Q: The target is a bacterial stress-response A/B barrel domain-containing protein: MFRHVVMFWWKPGVSDAQIAAVSTGLASLPGQIGEIQRYEHGSDLGVGGDNADYVLLADFKNFDEWHIYATHEAHVEVLETSIRPILERIERIQYDVT

The starting binder is a nanobody: QVQLVESGGGLVQAGGSLRLSCAASRSIDDRLVIGWYRQAPGKQRELVADIYGNGRRFYADSVKGRFTIARDNAKNTAYLQMNSLKPEDTAVYYCNARSEDLLDDELWGQGTQVTVSS

Backbone model:
């Protein structure tokens, strides 16, 4: 299993409605992109003061299926309309889950 | 700014081979994804192949086993080796570079014509 994990930090002054738009957009993707095996996302709970603001965890069968997701027009649409306008920092990792 | 220049296009008979080159004006670091796209007349631009900084490659189904993408970061160049060419491979081929980061813009070359005669 190919696992993709992303952490987001939002710009100062981002509204709850803007974050809700991210969540709604991401939630729509499993119905549009059949390669998605696991797709979990949400806001940080605030336990640590220096934590990321938001996380996405996505699983795919392999690299090729992740690549289809990464370049899919529905995914790009969510990135450009909902995420990019409010994003300050992003960190990501991919690893194999056996 | 990084500029991309394609070369190696031309006219070839079916079954023949061509090697496309994509030269970058500045250093290509390993965070960049380098790709080749093509556009035939009256069709939308389509992905042909990508190569990631770690050497992982993706190929469109229509070219698997016939085309090979490679990169040489020391020469700031990426290559597309095209073997067993078919008339349906006729298109303008574009080199593309993009960051794995969501915030970076894509870079495109101006394209090189590949024509495969039957």
């Amino acid at each position: 299993m190919f696992r993709h994990v992303v952490m987001f930090w939002w710009k100062p002054g981002v509204s709850d409605a803007q974050i809700a738009a991210v969540s709604t957009g991401l939630a729509s993707l499993p119905g549009q992109i059949g390669e998605i095996q696991r797709y979990e996302h949400g806001s940080d709970l605030g336990v640590g003061g220096d934590n990321a603001d938001y996380v996405l965890l996505a699983d795919f069968k392999n690299f090729d299926e992740w690549h289809i997701y990464a370049t899919h027009e529905a995914h790009v649409e969510v990135l450009e309309t909902s995420i990019r306008p409010i994003l300050e920092r992003i960190e990501r990792i991919q690893y194999d889950v056996t | 700014q990084v500029q991309l220049v394609e070369s190696g296009g031309g006219l070839v008979q079916a079954g023949g081979s061509l090697r496309l080159s994509c030269a970058a004006s500045r250093s290509i670091d390993d965070r960049l994804v380098i790709g080749w796209y093509r556009q035939a007349p009256g069709k939308q631009r389509e992905l042909v192949a990508d190569i990631y900084g770690n050497g992982r490659r993706f190929y469109a189904d229509s070219v698997k086993g016939r085309f090979t993408i490679a990169r040489d970061n020391a020469k700031n160049t990426a290559y597309l080796q095209m073997n067993s060419l078919k008339p349906e491979d006729t298109a303008v081929y574009y080199c593309n570079a993009r960051s794995e980061d969501l915030l970076d813009d894509e870079l495109w070359g101006q394209g090189t014509q590949v024509t495969v005669s039957s």

Where do they meet?

A: Numbering each chain sequentially, the binder's CDR2 residues D50, Y52, R56 and F58 cover a target helix around F63, W66 and H67. CDR3 reaches the target's helical L79 and R84, loop residue L87, and strand residues I90 and R92. All structures and binding effects here are computed, not measured, and may be mistaken.

Q: Each round builds on the best design so far, the parent. What does S99T in CDR3 do?

A: It is predicted to be harmless, but is not kept. Neither serine nor the branched threonine makes lasting contact with the target.

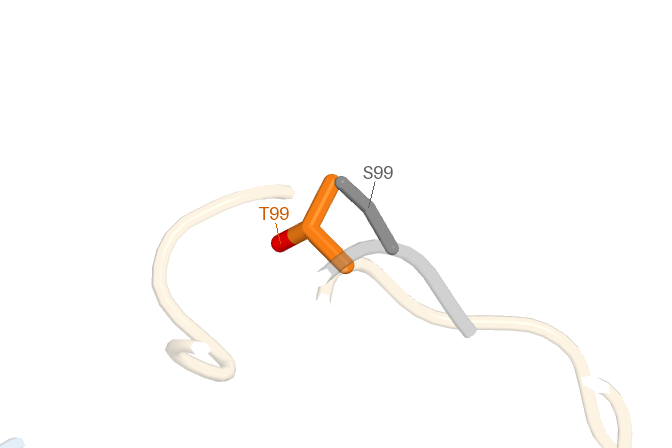
S99T, with the old side chain gray and the new orange; target residues, blue in close-ups, are too distant to appear here. Here and below, any dashes link polar atoms that lie close in one sampled model; a bond that most other predictions lack is treated as absent in the text.

Q: And Y52K in CDR2?

A: Predicted binding is weaker. Tyrosine rests against the target's F63, W66 and H67, whereas the lysine variant cannot be placed reliably. Those rings probably favor an aromatic partner.

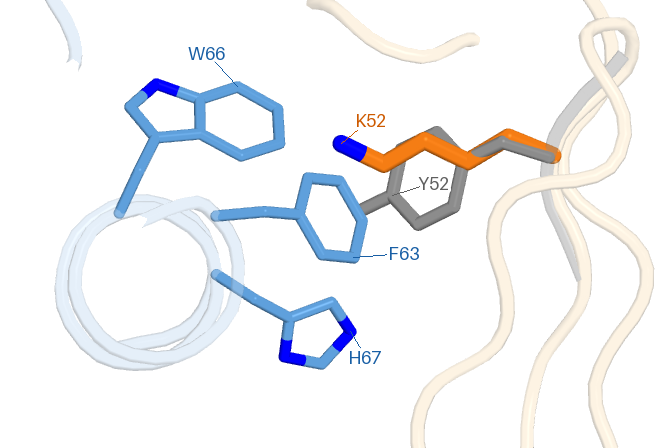
Y52K overlaid on the earlier pose, beside target F63, W66 and H67.

Q: What about Y52R?

A: It also ranks lower, with an uncertain pose. Arginine has a flat, charged tip capable of stacking, but apparently cannot replace tyrosine against that aromatic cluster.

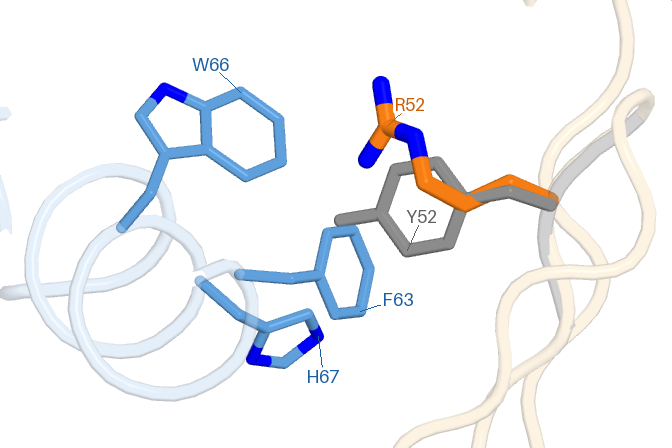
Y52R overlaid on the earlier pose, near target F63, W66 and H67.

Q: How does F58T in CDR2 fare?

A: The swap is predicted to be harmful. Phenylalanine lies against the target's D64, H67 and I68. Threonine offers less surface, but without a dependable pose the cause stays unclear.

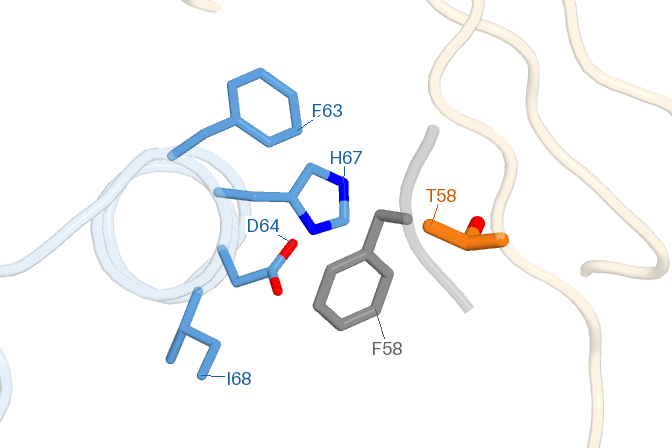
F58T beside target F63, D64, H67 and I68.

Q: What happens with D105T in CDR3?

A: Predicted binding is essentially unchanged, so the parent stays. Aspartate only grazes the target's R84 and threonine has no consistent partner, suggesting this charge contributes little.

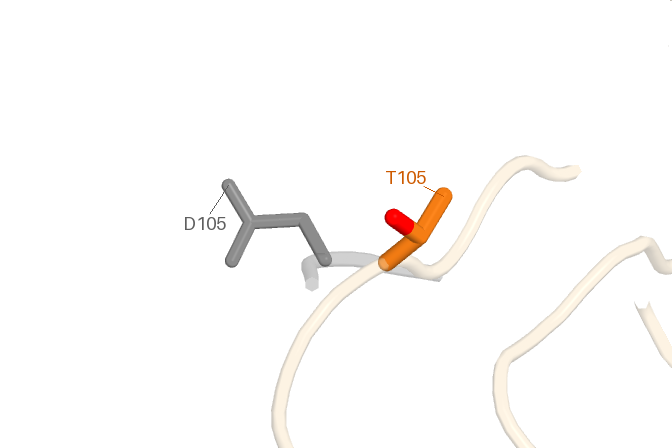
D105T, with the old binder overlaid on the new pose and no target residue in range.

Q: And Y52V?

A: The modelled interaction gets weaker, and the pose is unreliable. Valine is hydrophobic but short, and probably cannot span the target's F63, W66 and H67 as tyrosine does.

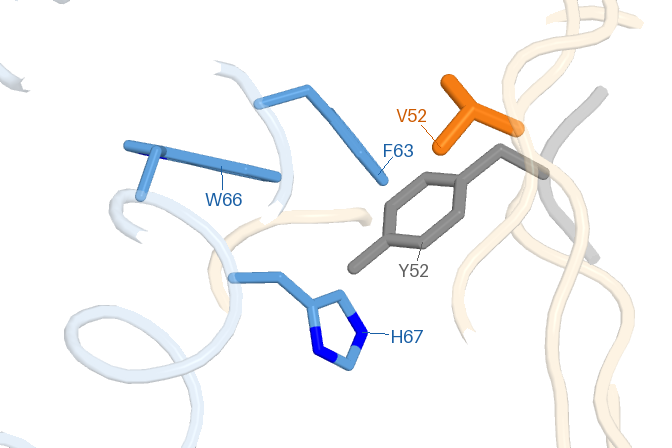
Y52V beside target F63, W66 and H67.

Q: What does L102Y in CDR3 do?

A: It ranks higher and becomes the parent. Leucine touches the target's L79 and I90, with a backbone hydrogen bond to R84. Tyrosine instead meets target T71 and V76, while binder L103 picks up target L79. The longer ring seems to spread the loop over more of the helical surface.

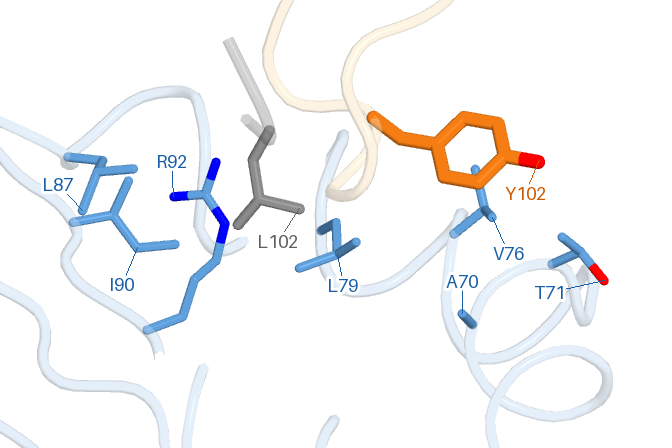
L102Y among target residues including T71, V76, L79 and I90.

Q: Then Y102E?

A: This variant is predicted to bind more weakly, so tyrosine stays. No trustworthy pose emerges, but a carboxylate plausibly suits the uncharged target patch at T71 and V76 poorly.

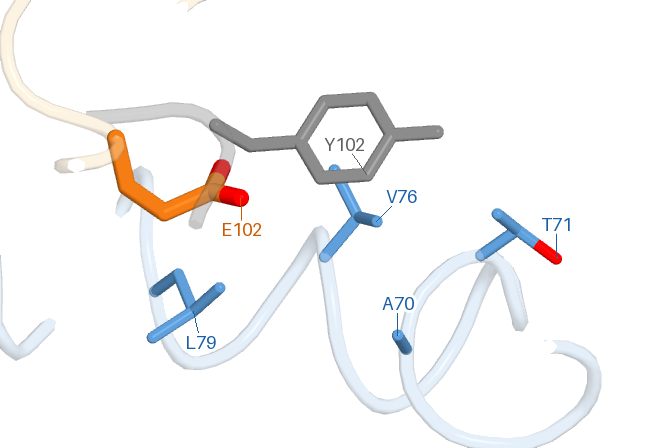
Y102E overlaid on the earlier pose, near target A70, T71, V76 and L79.

Q: How about E100Q, also in CDR3?

A: Predicted binding is stronger, and the swap is kept. The parent's glutamate forms a salt bridge with target R92. Glutamine leans on R92 and hydrogen-bonds to target Q94, so an amide, able to both donate and accept, may suit this strand better. The gain comes although binder F58 loses target D64 and I68, and binder framework residue K64 loses its salt bridge to D64.

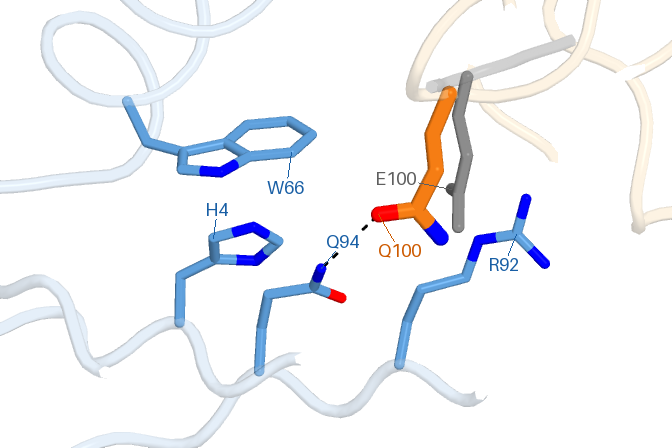
E100Q beside target H4, W66, R92 and Q94.

Q: And R57A in CDR2?

A: It is predicted to be helpful and carries forward. Both side chains merely brush the target's F63 and D64, but binder F58 regains target D64 and I68, so the benefit may be indirect.

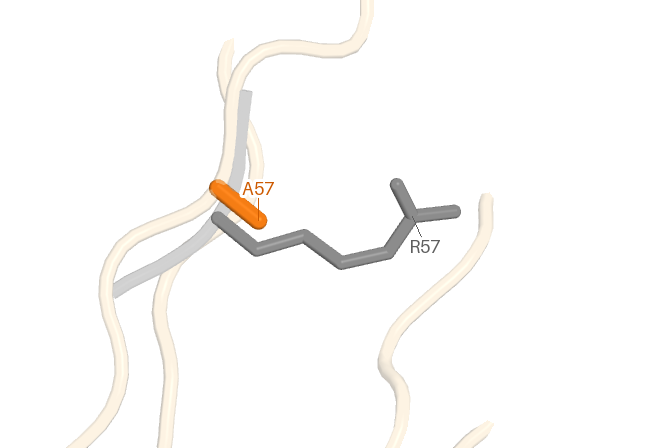
R57A, with no target residue close enough to draw.

Q: What about F58N together with Q100H?

A: The pair ranks far lower. Asparagine retains only target H67 among phenylalanine's partners, and binder Y102 loses target T71. Yet histidine keeps target R92 and Q94 and adds W66. Binder R56 and D104 also gain salt bridges to target D64 and R92, and binder L103 reaches target I83. Added contacts do not guarantee improvement, and neither swap can be blamed alone.

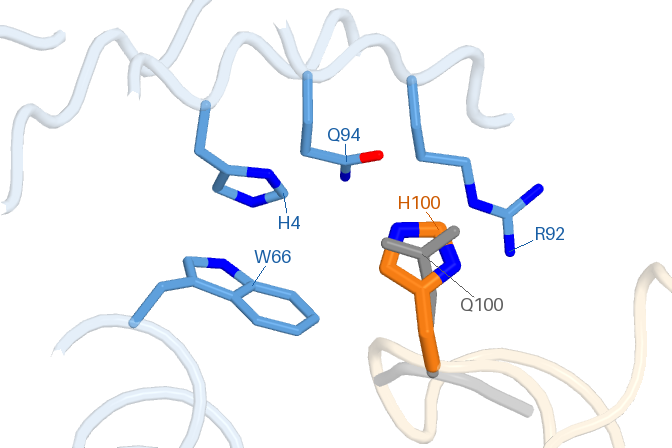
Q100H beside target H4, W66, R92 and Q94.

Q: And A57I with D101S in CDR3?

A: The modelled interaction gets much weaker. Position 57 stays peripheral, but serine gives up aspartate's salt bridge to target R92. Binder Q100 trades its hydrogen bond to target Q94 for a backbone one to R92, and binder Y102 shifts from target T71 and V76 to L79. The lost charge is a suspect, though this round cannot isolate it.

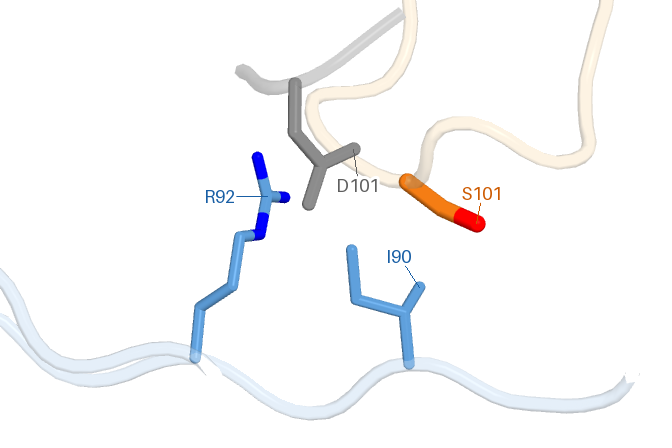
D101S near target I90 and R92, with the old binder overlaid on the new pose.

Q: What does A57H do?

A: It ranks about level, so alanine stays. Histidine likewise skims the target's F63 and D64. Binder F58 loses target D64 and I68 at no evident cost, which casts doubt on those contacts explaining the R57A gain.

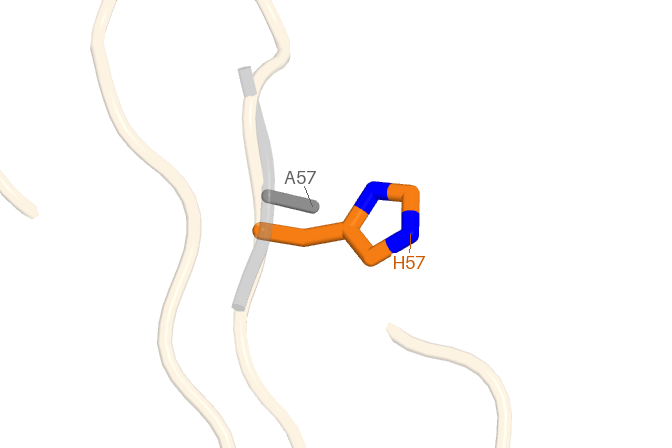
A57H, with no target residue in drawing range.

Q: And A57F?

A: Predicted binding hardly changes, and the parent stands. The ring finds little to touch, while binder F58 loses target D64 and I68, and binder Y102 loses target T71. Position 57 appears tolerant of bulk.

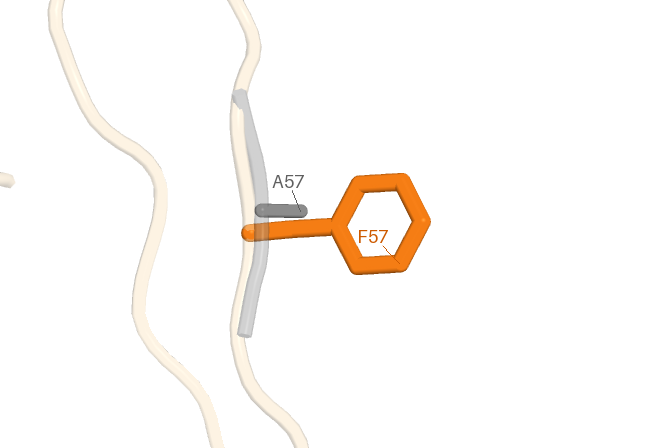
A57F, with no target residue near enough to show.

Q: How does D101I fare on its own?

A: It is predicted to be very harmful. The salt bridge to target R92 disappears, and isoleucine only grazes I90 and R92. Binder Q100 also loses target R92 and Q94, suggesting that aspartate anchors this stretch of CDR3 to the strand.

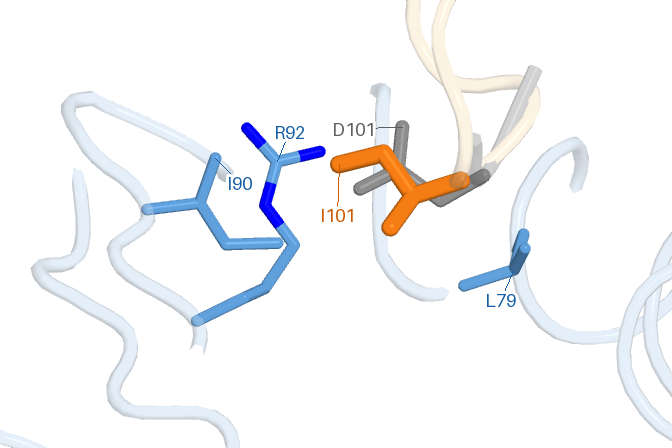
D101I beside target L79, I90 and R92.

Q: What about L103F with D104G, both in CDR3?

A: This design is predicted to bind more tightly and becomes the parent. Leucine contacts target L79 and R84, with a backbone hydrogen bond to the latter; phenylalanine settles against the hydrophobic L87 and I90 instead. Position 104 still just brushes target R84, and binder Y102 loses target T71. The ring may fit better, or glycine may free the loop, but the credit cannot be divided.

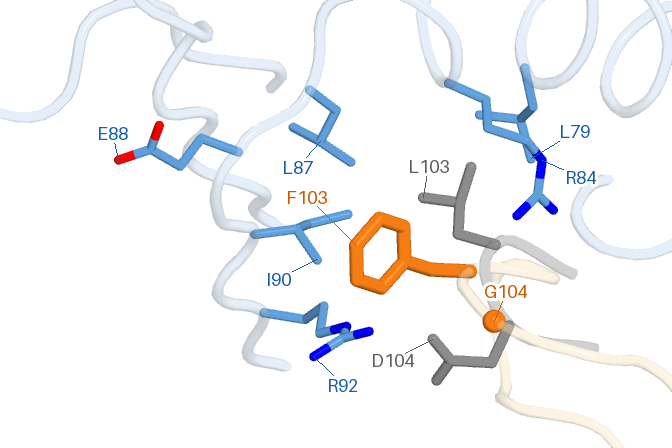
L103F and D104G near target residues including L79, R84, L87 and I90.

Q: And F58S?

A: It is predicted to be harmless, though not adopted. Serine keeps target H67 and gives up D64 and I68. This parent apparently manages without the ring; the contacts do not explain why threonine fares worse in the starting design.

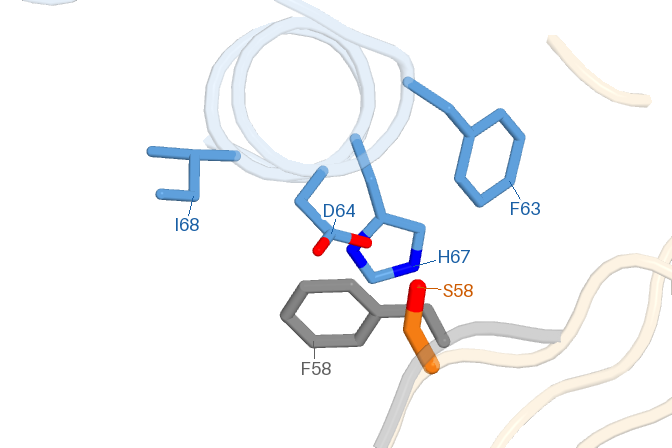
F58S beside target F63, D64, H67 and I68.

Q: What does G104E do?

A: The modelled interaction stays about the same, and glycine remains. Either residue scarcely reaches target R84. That arginine gains a salt bridge with binder D105, and its backbone hydrogen bond partner switches from binder Y102 to F103, with no net benefit.

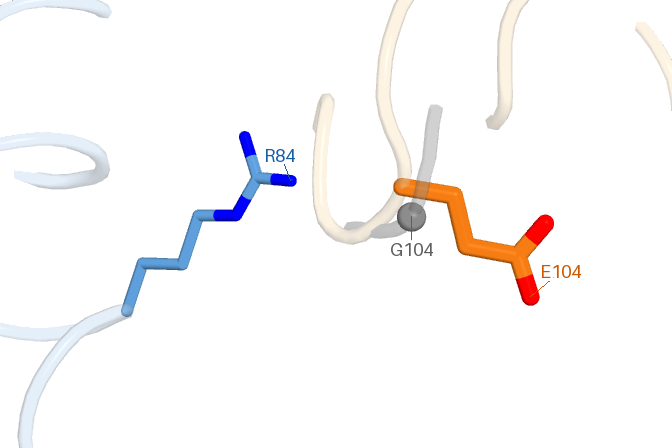
G104E beside target R84.

Q: And F58K?

A: Predicted binding is far weaker. Phenylalanine's fit against target D64, H67 and I68 gives way to an unresolved pose. A long, positive side chain may sit badly here despite the nearby aspartate.

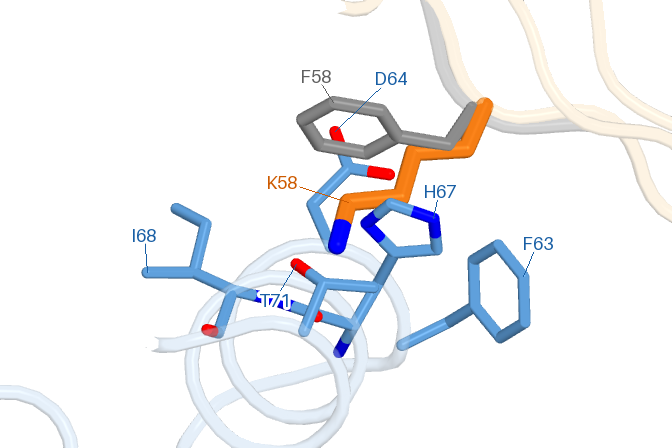
F58K overlaid on the earlier pose, near target F63, D64, H67, I68 and T71.

Q: Which design comes out best overall?

A: The one carrying R57A, E100Q, L102Y, L103F and D104G. It ranks far higher than the start, and its interface is modelled with confidence.

Its sequence is: QVQLVESGGGLVQAGGSLRLSCAASRSIDDRLVIGWYRQAPGKQRELVADIYGNGRAFYADSVKGRFTIARDNAKNTAYLQMNSLKPEDTAVYYCNARSQDYFGDELWGQGTQVTVSS

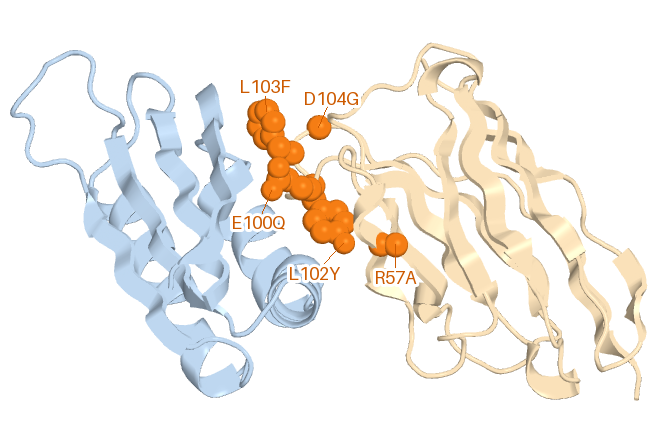
The final complex, with the target pale blue, the binder pale orange and changed side chains as orange spheres.

Q: So what does this target want from a binder?

A: In CDR2, the predictions favor tyrosine at 52 against target F63, W66 and H67, flanked by binder D50 hydrogen-bonding to H67 and binder R56 resting on F63, both untested. Binder position 58 accepts phenylalanine or, in the final background, serine, and 57 does better with alanine than arginine.

In CDR3, they favor aspartate at 101 paired with target R92, neutral glutamine at 100 reaching target Q94, and tyrosine at 102 against target V76. Phenylalanine at 103, introduced alongside the removal of aspartate at 104, covers target L87 and I90.

They argue against lysine, arginine or valine at binder position 52, lysine and possibly threonine at 58, glutamate at 102, and giving up the negative charge at 101.